# Designing a minibinder against AroM

The target is the AroM protein from Clostridia.

Target sequence: MKIGAVTIGQSPRTDVMADMKAILGEEVEVLEAGALDGISMEEIKQMEPAKGDYVLVSRLQNGEFAKFGESFILSRLQDCITRLEHNGAELIMFLCAGSFPDIFQANVPLIYPSKILNGIAKAVSKRSNMILITPDAQQIQQAYDQWGPIMDQVAPIAANPYGSREELVEAAQKAKEIDSDLIVMDCIGYTEEAKKLVRKISGKPVILCRTMLARAVSEWLDA

Starting binder sequence: GPHLADESYAILFDILAELDRAGLVHDADAFLDLLDGSGISEEDKAILRNMRYGEIVFAYDYKKDSPDPQRNFRDAMRKAVASR

Predicted structure:
């Protein structure tokens, strides 16, 4: 069984895939592609989000956390999707929690963690409220735009998934003080270790992007 | 779903082609400046401002090298606008 995984940054995402393969199982072969594969760091620096552009974030192969304007990325994602399907991917999952426009062409299913997270949060929140942990302050307004139609109350908190542990602790302490049904950690970059820390400090249920994506894909693949 | 006037698609393509020649096609602020000064109706400008610029660039980039780029861009944009 071959599936595709596409990232807005650089492939492979071995950090992400180690956690996801534990859920997907050894029999699932994952082909990876990244929108920034083969792009120099100098070229990547030119992809900073303009004020009016949708902000995307990713960890790069050099370990740095970077921000990009969506306008640089979407055509490259389509090229990745086309290539992954050509190479035999029977389904393609996005390794990004971003809310993408419905523009991509594929003959195989495209699995978006954003849609999965939207659905599960709405399904399990009794009071239609949530706390959202998001990677960067520049993404807070777009989080309100994405989640506002879905949940009656959304409380975004920024914490860099690749930053200091103290930044995540501080976000979890803020989340503890907010009366809310659950926390969504809304980035593929947050780890299971990060989820455990946030749950312990906040005392609230936590839904994690990367593992929820992997569980949903695993359910889809079970023939 | 919403639609733009047919002349708006042609003007929009010309804006993107001008930005592309200047190396600015990925600059959402440069796009908005040209859009504001264009002959596109205020109703159609409002629709375009509510779209994510990356979607507009995607339609342009994917179709600009096709055999009939203006028509193919218009058809792609009609679908994008209608899906709002």
């Amino acid at each position: 069984m071959k599936i595709g995984a596409v990232t807005i940054g650089q492939s492979p995402r071995t950090d992400v895939m180690a956690d996801m393969k534990a859920i997907l199982g050894e029999e699932v072969e994952v082909l990876e592609a990244g929108a920034l594969d083969g792009i120099s760091m100098e070229e990547i620096k030119q992809m900073e989000p303009a004020k009016g552009d949708y902000v995307l974030v990713s960890r790069l192969q050099n370990g740095e956390f970077a921000k990009f304007g969506e306008s640089f990325i979407l055509s490259r994602l389509q090229d990745c999707i086309t290539r992954l399907e050509h190479n035999g991917a029977e389904l393609i999952m996005f390794l990004c929690a971003g809310s993408f426009p419905d523009i991509f062409q594929a003959n195989v299913p495209l699995i978006y963690p954003s849609k999965i997270l939207n659905g599960i949060a709405k399904a399990v929140s009794k009071r239609s409220n949530m706390i959202l942990i998001t990677p960067d302050a520049q993404q807070i307004q777009q989080a309100y735009d994405q989640w506002g139609p879905i949940m009656d109350q959304v409380a975004p908190i920024a914490a860099n998934p690749y930053g200091s542990r103290e930044e995540l602790v501080e976000a979890a302490q803020k989340a503890k003080e907010i009366d809310s049904d659950l926390i969504v950690m809304d980035c593929i970059g947050y780890t299971e270790e990060a989820k455990k820390l946030v749950r312990k400090i906040s005392g609230k249920p936590v839904i994690l992007c990367r593992t929820m994506l992997a569980r949903a894909v695993s359910e889809w693949l079970d023939a | 779903g919403p639609h733009l006037a047919d002349e708006s698609y042609a003007i929009l393509f010309d804006i993107l082609a001008e930005l592309d020649r200047a190396g600015l096609v990925h600059d959402a602020d440069a796009f908005l400046d040209l859009l504001d000064g264009s002959g596109i109706s205020e109703e159609d400008k409002a629709i375009l401002r509510n779209m994510r610029y990356g979607e507009i660039v995607f339609a342009y980039d994917y179709k600009k090298d096709s055999p009939d780029p203006q028509r193919n861009f218009r058809d792609a944009m009609r679908k994008a606008v209608a899906s709002r």

Every structure and binding outcome here comes from computed models of the complex, not from measurement.

## Binder helix 4 and the loop before it

Problem: What happens on changing the binder's arginine 52 to leucine?

Solution: The variant underperforms the starting design in silico. From its loop, Arg52 lies against target Tyr54, forms a salt bridge with target Glu70 and hydrogen-bonds to the backbone of target Ser99. Leucine can make neither polar interaction, which may be why the variant cannot be placed reliably on the target. The starting design remains the incumbent, the design to beat.

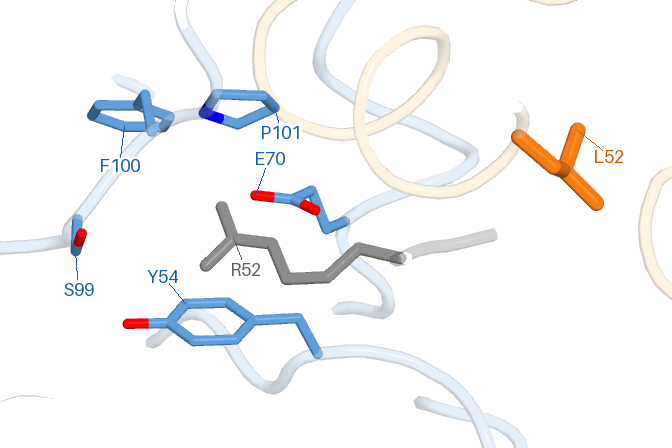
Arginine 52 to leucine, overlaid on the incumbent's pose, with the old side chain gray, the new one orange, and target residues including Tyr54, Glu70 and Ser99 blue. Throughout, dashed lines are the polar contacts of just the one model drawn; only those that persist from model to model count as bonds in the text.

Problem: In binder helix 4, how does changing phenylalanine 58 to valine fare?

Solution: Computed binding drops sharply. The Phe58 ring rests against Leu74, Ser75 and Gln78 on the target's helical surface and Ile103 and Phe104 in a target loop. The variant has no dependable binding position, and valine is probably too short to span this largely hydrophobic patch.

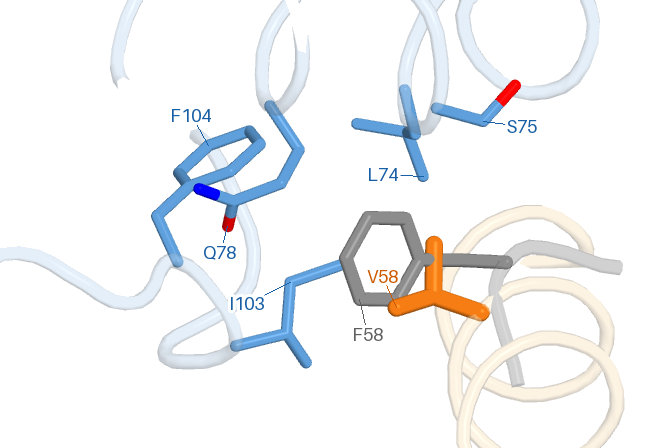
Phenylalanine 58 to valine, with target Leu74, Ser75, Gln78, Ile103 and Phe104.

Problem: What about a larger aromatic, changing the binder's phenylalanine 58 to tryptophan?

Solution: This is predicted to destabilize the complex greatly. The model is unsure where the binder sits, so no new contacts can be trusted. The double ring may not fit where phenylalanine lies between target Leu74 and Ile103.

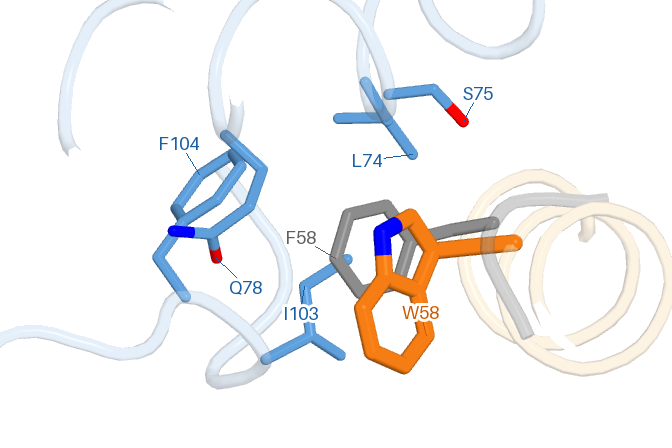
Phenylalanine 58 to tryptophan, among target Leu74, Gln78, Ile103 and Phe104.

Problem: Back in the binder's loop, what does changing arginine 52 to glutamine do?

Solution: The variant underperforms by a wide margin in silico, and its placement is uncertain. Glutamine can form hydrogen bonds, but it is shorter than arginine and has no charge to pair with target Glu70. Polarity alone seems insufficient here.

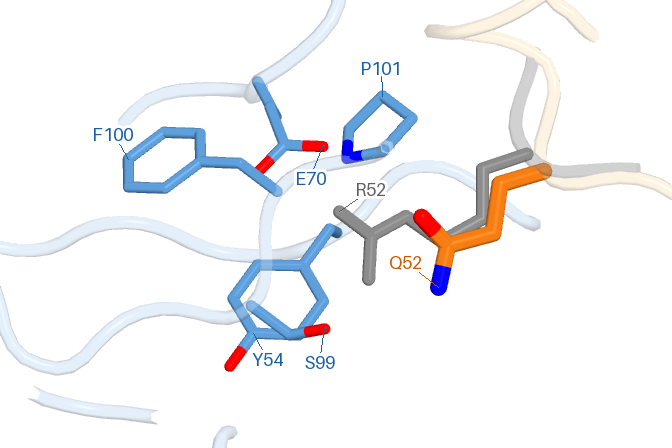
Arginine 52 to glutamine, beside target Tyr54, Glu70 and Ser99.

Problem: How does the complex respond to changing glycine 54 to histidine in binder helix 4?

Solution: Computed binding falls steeply. Gly54 only grazes target Asp53, Glu70, Ser71 and Leu74, and with histidine no clear arrangement emerges. Light contact need not mean spare room: glycine may let the helix approach more closely than a ring would allow.

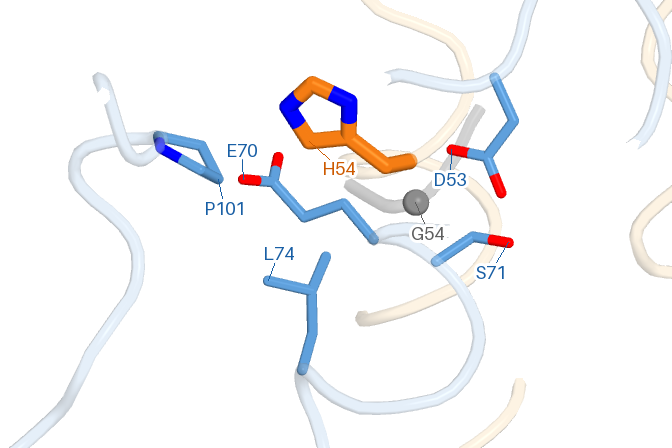
Glycine 54 to histidine, near target Asp53, Glu70, Ser71 and Leu74.

Problem: What follows from changing the binder's arginine 52 to tryptophan?

Solution: A large destabilization is predicted, with no trustworthy bound structure. Tryptophan could in principle lie against target Tyr54, but it cannot replace the salt bridge to target Glu70. Leucine, glutamine and tryptophan all lack arginine's long, positively charged side chain, a plausible common cause of their losses.

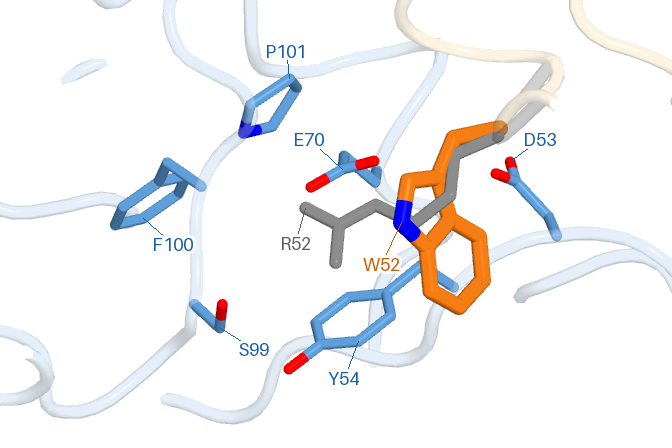
Arginine 52 to tryptophan, overlaid on the incumbent's pose, with target Asp53, Tyr54, Glu70 and Ser99.

Problem: What is the effect of changing the binder's phenylalanine 58 to arginine?

Solution: In silico, the variant falls far behind the incumbent. Its contacts cannot be read with confidence, but a charged group would probably pay heavily to shed water beside target Leu74, Ile103 and Phe104, where the ring sits.

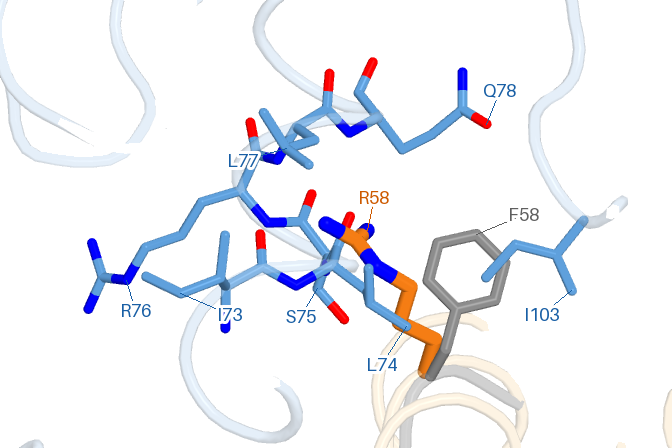
Phenylalanine 58 to arginine, overlaid on the incumbent's pose, with target Leu74, Ser75, Gln78 and Ile103.

Problem: And how does changing the binder's phenylalanine 58 to leucine compare?

Solution: Computed binding goes far down, and the binding position is again unresolved. Leucine keeps the hydrophobic character but not the flat ring. Together with valine, tryptophan and arginine, it suggests that this patch selects for phenylalanine's size and shape. The starting design is still the incumbent.

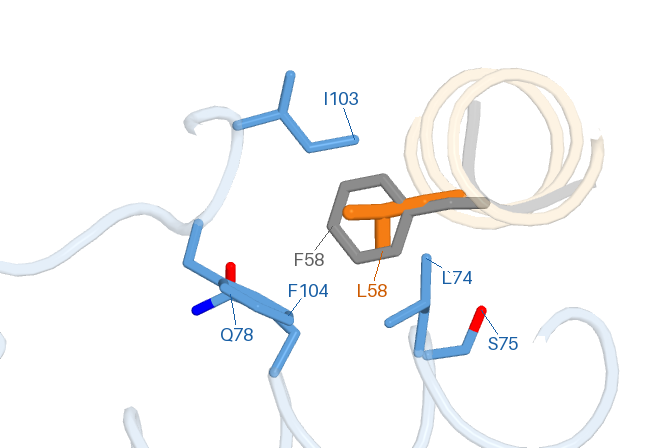
Phenylalanine 58 to leucine, facing target Leu74, Gln78, Ile103 and Phe104.

## Around target Lys51 and Ser71

Problem: In binder helix 2, what comes of changing aspartate 29 to glutamate?

Solution: The variant outperforms the incumbent in silico. Asp29 leans on target Lys51 and hydrogen-bonds to the backbone of target Lys51 and Gly52. Glu29 still leans on Lys51, but the hydrogen bonding now runs between their two backbones. The longer side chain may let the main chains align better while keeping the same charge. Glu29 is carried forward.

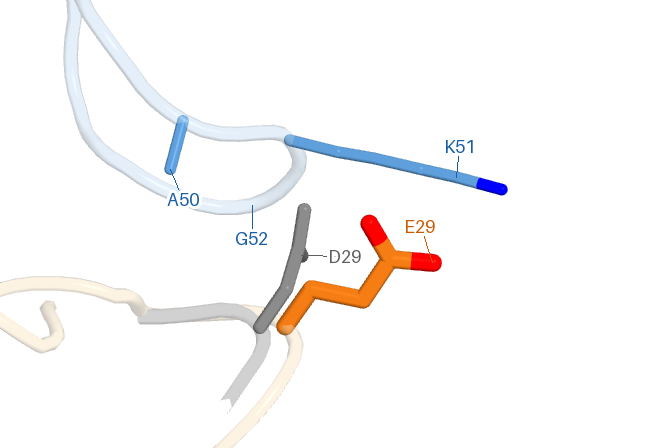
Aspartate 29 to glutamate, alongside target Ala50, Lys51 and Gly52.

Problem: With Glu29 in place, what does changing valine 57 to alanine in binder helix 4 do?

Solution: The complex is predicted to be much less stable. Val57 presses against target Ser71, whereas the alanine variant has no well-defined placement. Trimming the branched side chain probably leaves a gap at the interface, and valine stays.

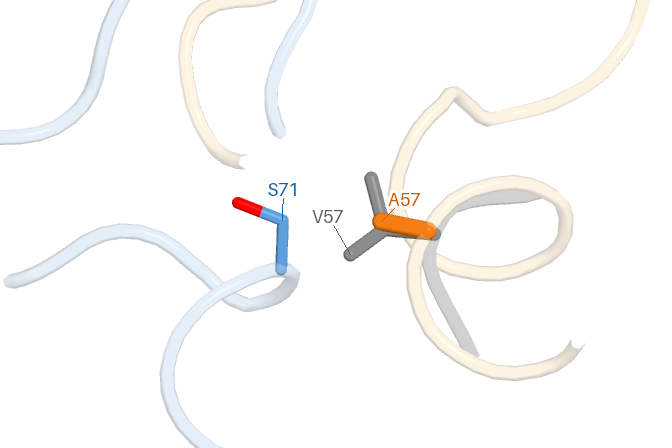
Valine 57 to alanine, opposite target Ser71.

Problem: In the binder loop before helix 2, how does changing aspartate 27 to valine turn out?

Solution: It underperforms heavily in silico. Asp27 merely brushes target Ala50, and the variant yields no reliable complex, so the contacts do not explain the loss. A branched, nonpolar residue might disturb the shape of the loop.

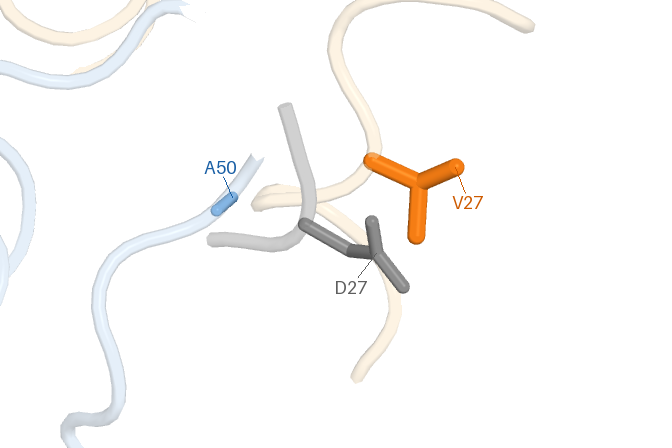
Aspartate 27 to valine, near target Ala50.

Problem: At the same binder position, what about changing aspartate 27 to asparagine?

Solution: Computed binding rises sharply. Asn27 touches target Ala50 as lightly as aspartate does, so the contacts offer no explanation. Unlike valine, asparagine keeps aspartate's shape and polarity, and it may preserve the loop while removing an unfavorable charge. The incumbent now carries Asn27 and Glu29.

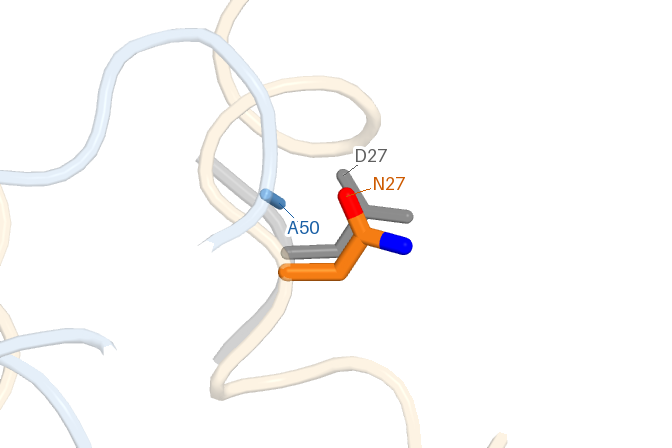
Aspartate 27 to asparagine, near target Ala50.

Problem: Next door in binder helix 2, what results from changing alanine 28 to methionine?

Solution: The change is predicted to destabilize the complex severely. Ala28 fits against target Gly52 and Asp53. Met28 keeps only the Gly52 contact, and binder Glu29 loses its backbone hydrogen bond with target Lys51. The extra bulk seems to wedge the helix away from this target loop, and alanine is retained.

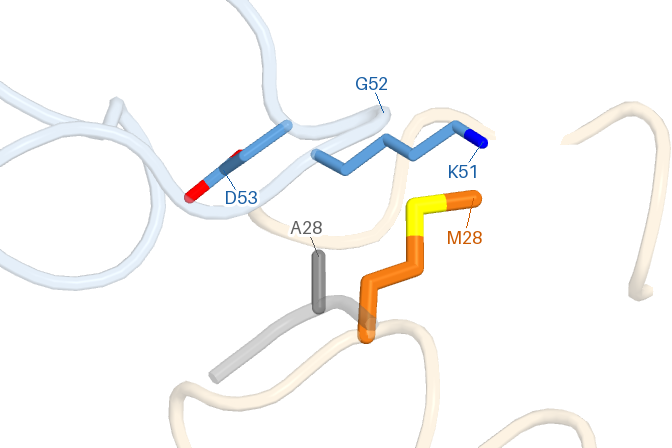
Alanine 28 to methionine, with target Lys51, Gly52 and Asp53.

## Along the target's helical surface

Problem: In binder helix 4, how does changing tyrosine 62 to arginine fare?

Solution: Computed binding goes up. In the incumbent, Tyr62 lies against target Ser75 and Gln78 and hydrogen-bonds to target Asp79 and the Ser75 backbone. Arg62 keeps the Gln78 contact, hydrogen-bonds to Ser75 and forms a salt bridge with Asp79. Meanwhile, binder Asp61 trades its hydrogen bond with Ser75 for simple packing. The new charge pair is the likeliest source of the gain, and Arg62 joins the incumbent.

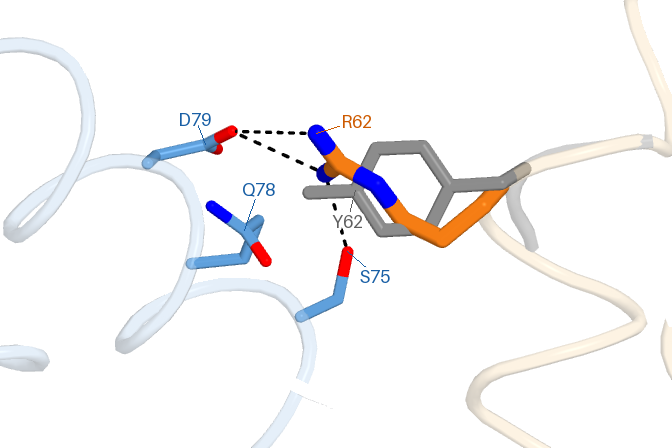
Tyrosine 62 to arginine, with target Ser75, Gln78 and Asp79.

Problem: In the binder loop before helix 2, what happens on changing histidine 26 to tryptophan?

Solution: The variant greatly underperforms in silico. Both residues rest on target Ser71 and Phe72 and bond to Ser71 through their own backbone, but tryptophan loses histidine's hydrogen bond to the Ser71 backbone. Farther away, binder Asp61 regains its hydrogen bond to target Ser75, while binder Phe58 loses touch with target Phe104. The larger ring may shift the whole binder, and His26 stays.

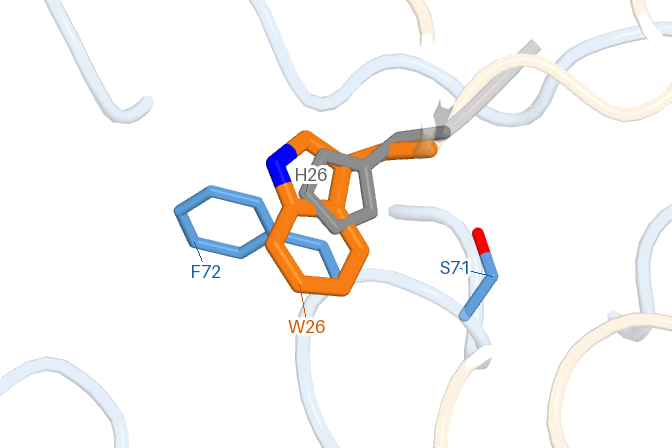
Histidine 26 to tryptophan, against target Ser71 and Phe72.

## The whole interface

The best design changes aspartate 27 to asparagine, aspartate 29 to glutamate and tyrosine 62 to arginine. It far outperforms the starting design in silico, and its interface is predicted with confidence.

Final binder sequence: GPHLADESYAILFDILAELDRAGLVHNAEAFLDLLDGSGISEEDKAILRNMRYGEIVFAYDRKKDSPDPQRNFRDAMRKAVASR

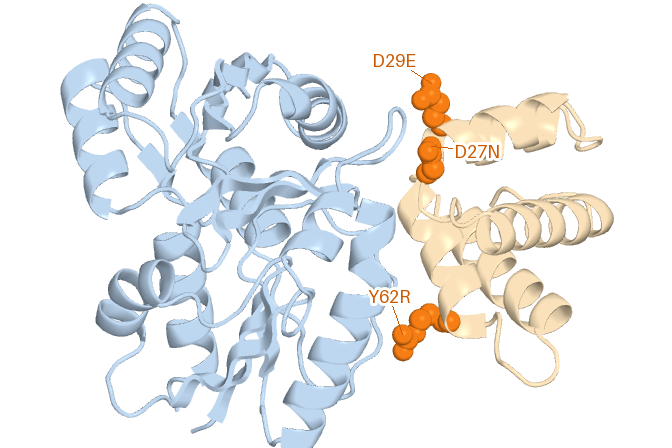
The final complex, with the target pale blue, the binder pale orange and the side chains that differ from the start as orange spheres.

Against AroM, the predictions favor a binder anchored by phenylalanine at position 58, on the patch around target Leu74, Ile103 and Phe104. They also favor arginines at binder positions 52 and 62, paired with target Glu70 and Asp79 respectively. Around target Ser71, the preferred binder residues are a hydrogen-bonding His26, a branched Val57 and a minimal Gly54. Along the target loop from Ala50 to Asp53, they are a neutral, polar Asn27, a small Ala28 and Glu29 with its backbone hydrogen bond.

On the binder, the predictions argue against adding bulk at 26, 28 or 54, placing valine at 27, trimming Val57, removing the positive charge at 52, or replacing Phe58 with a smaller, larger or charged side chain.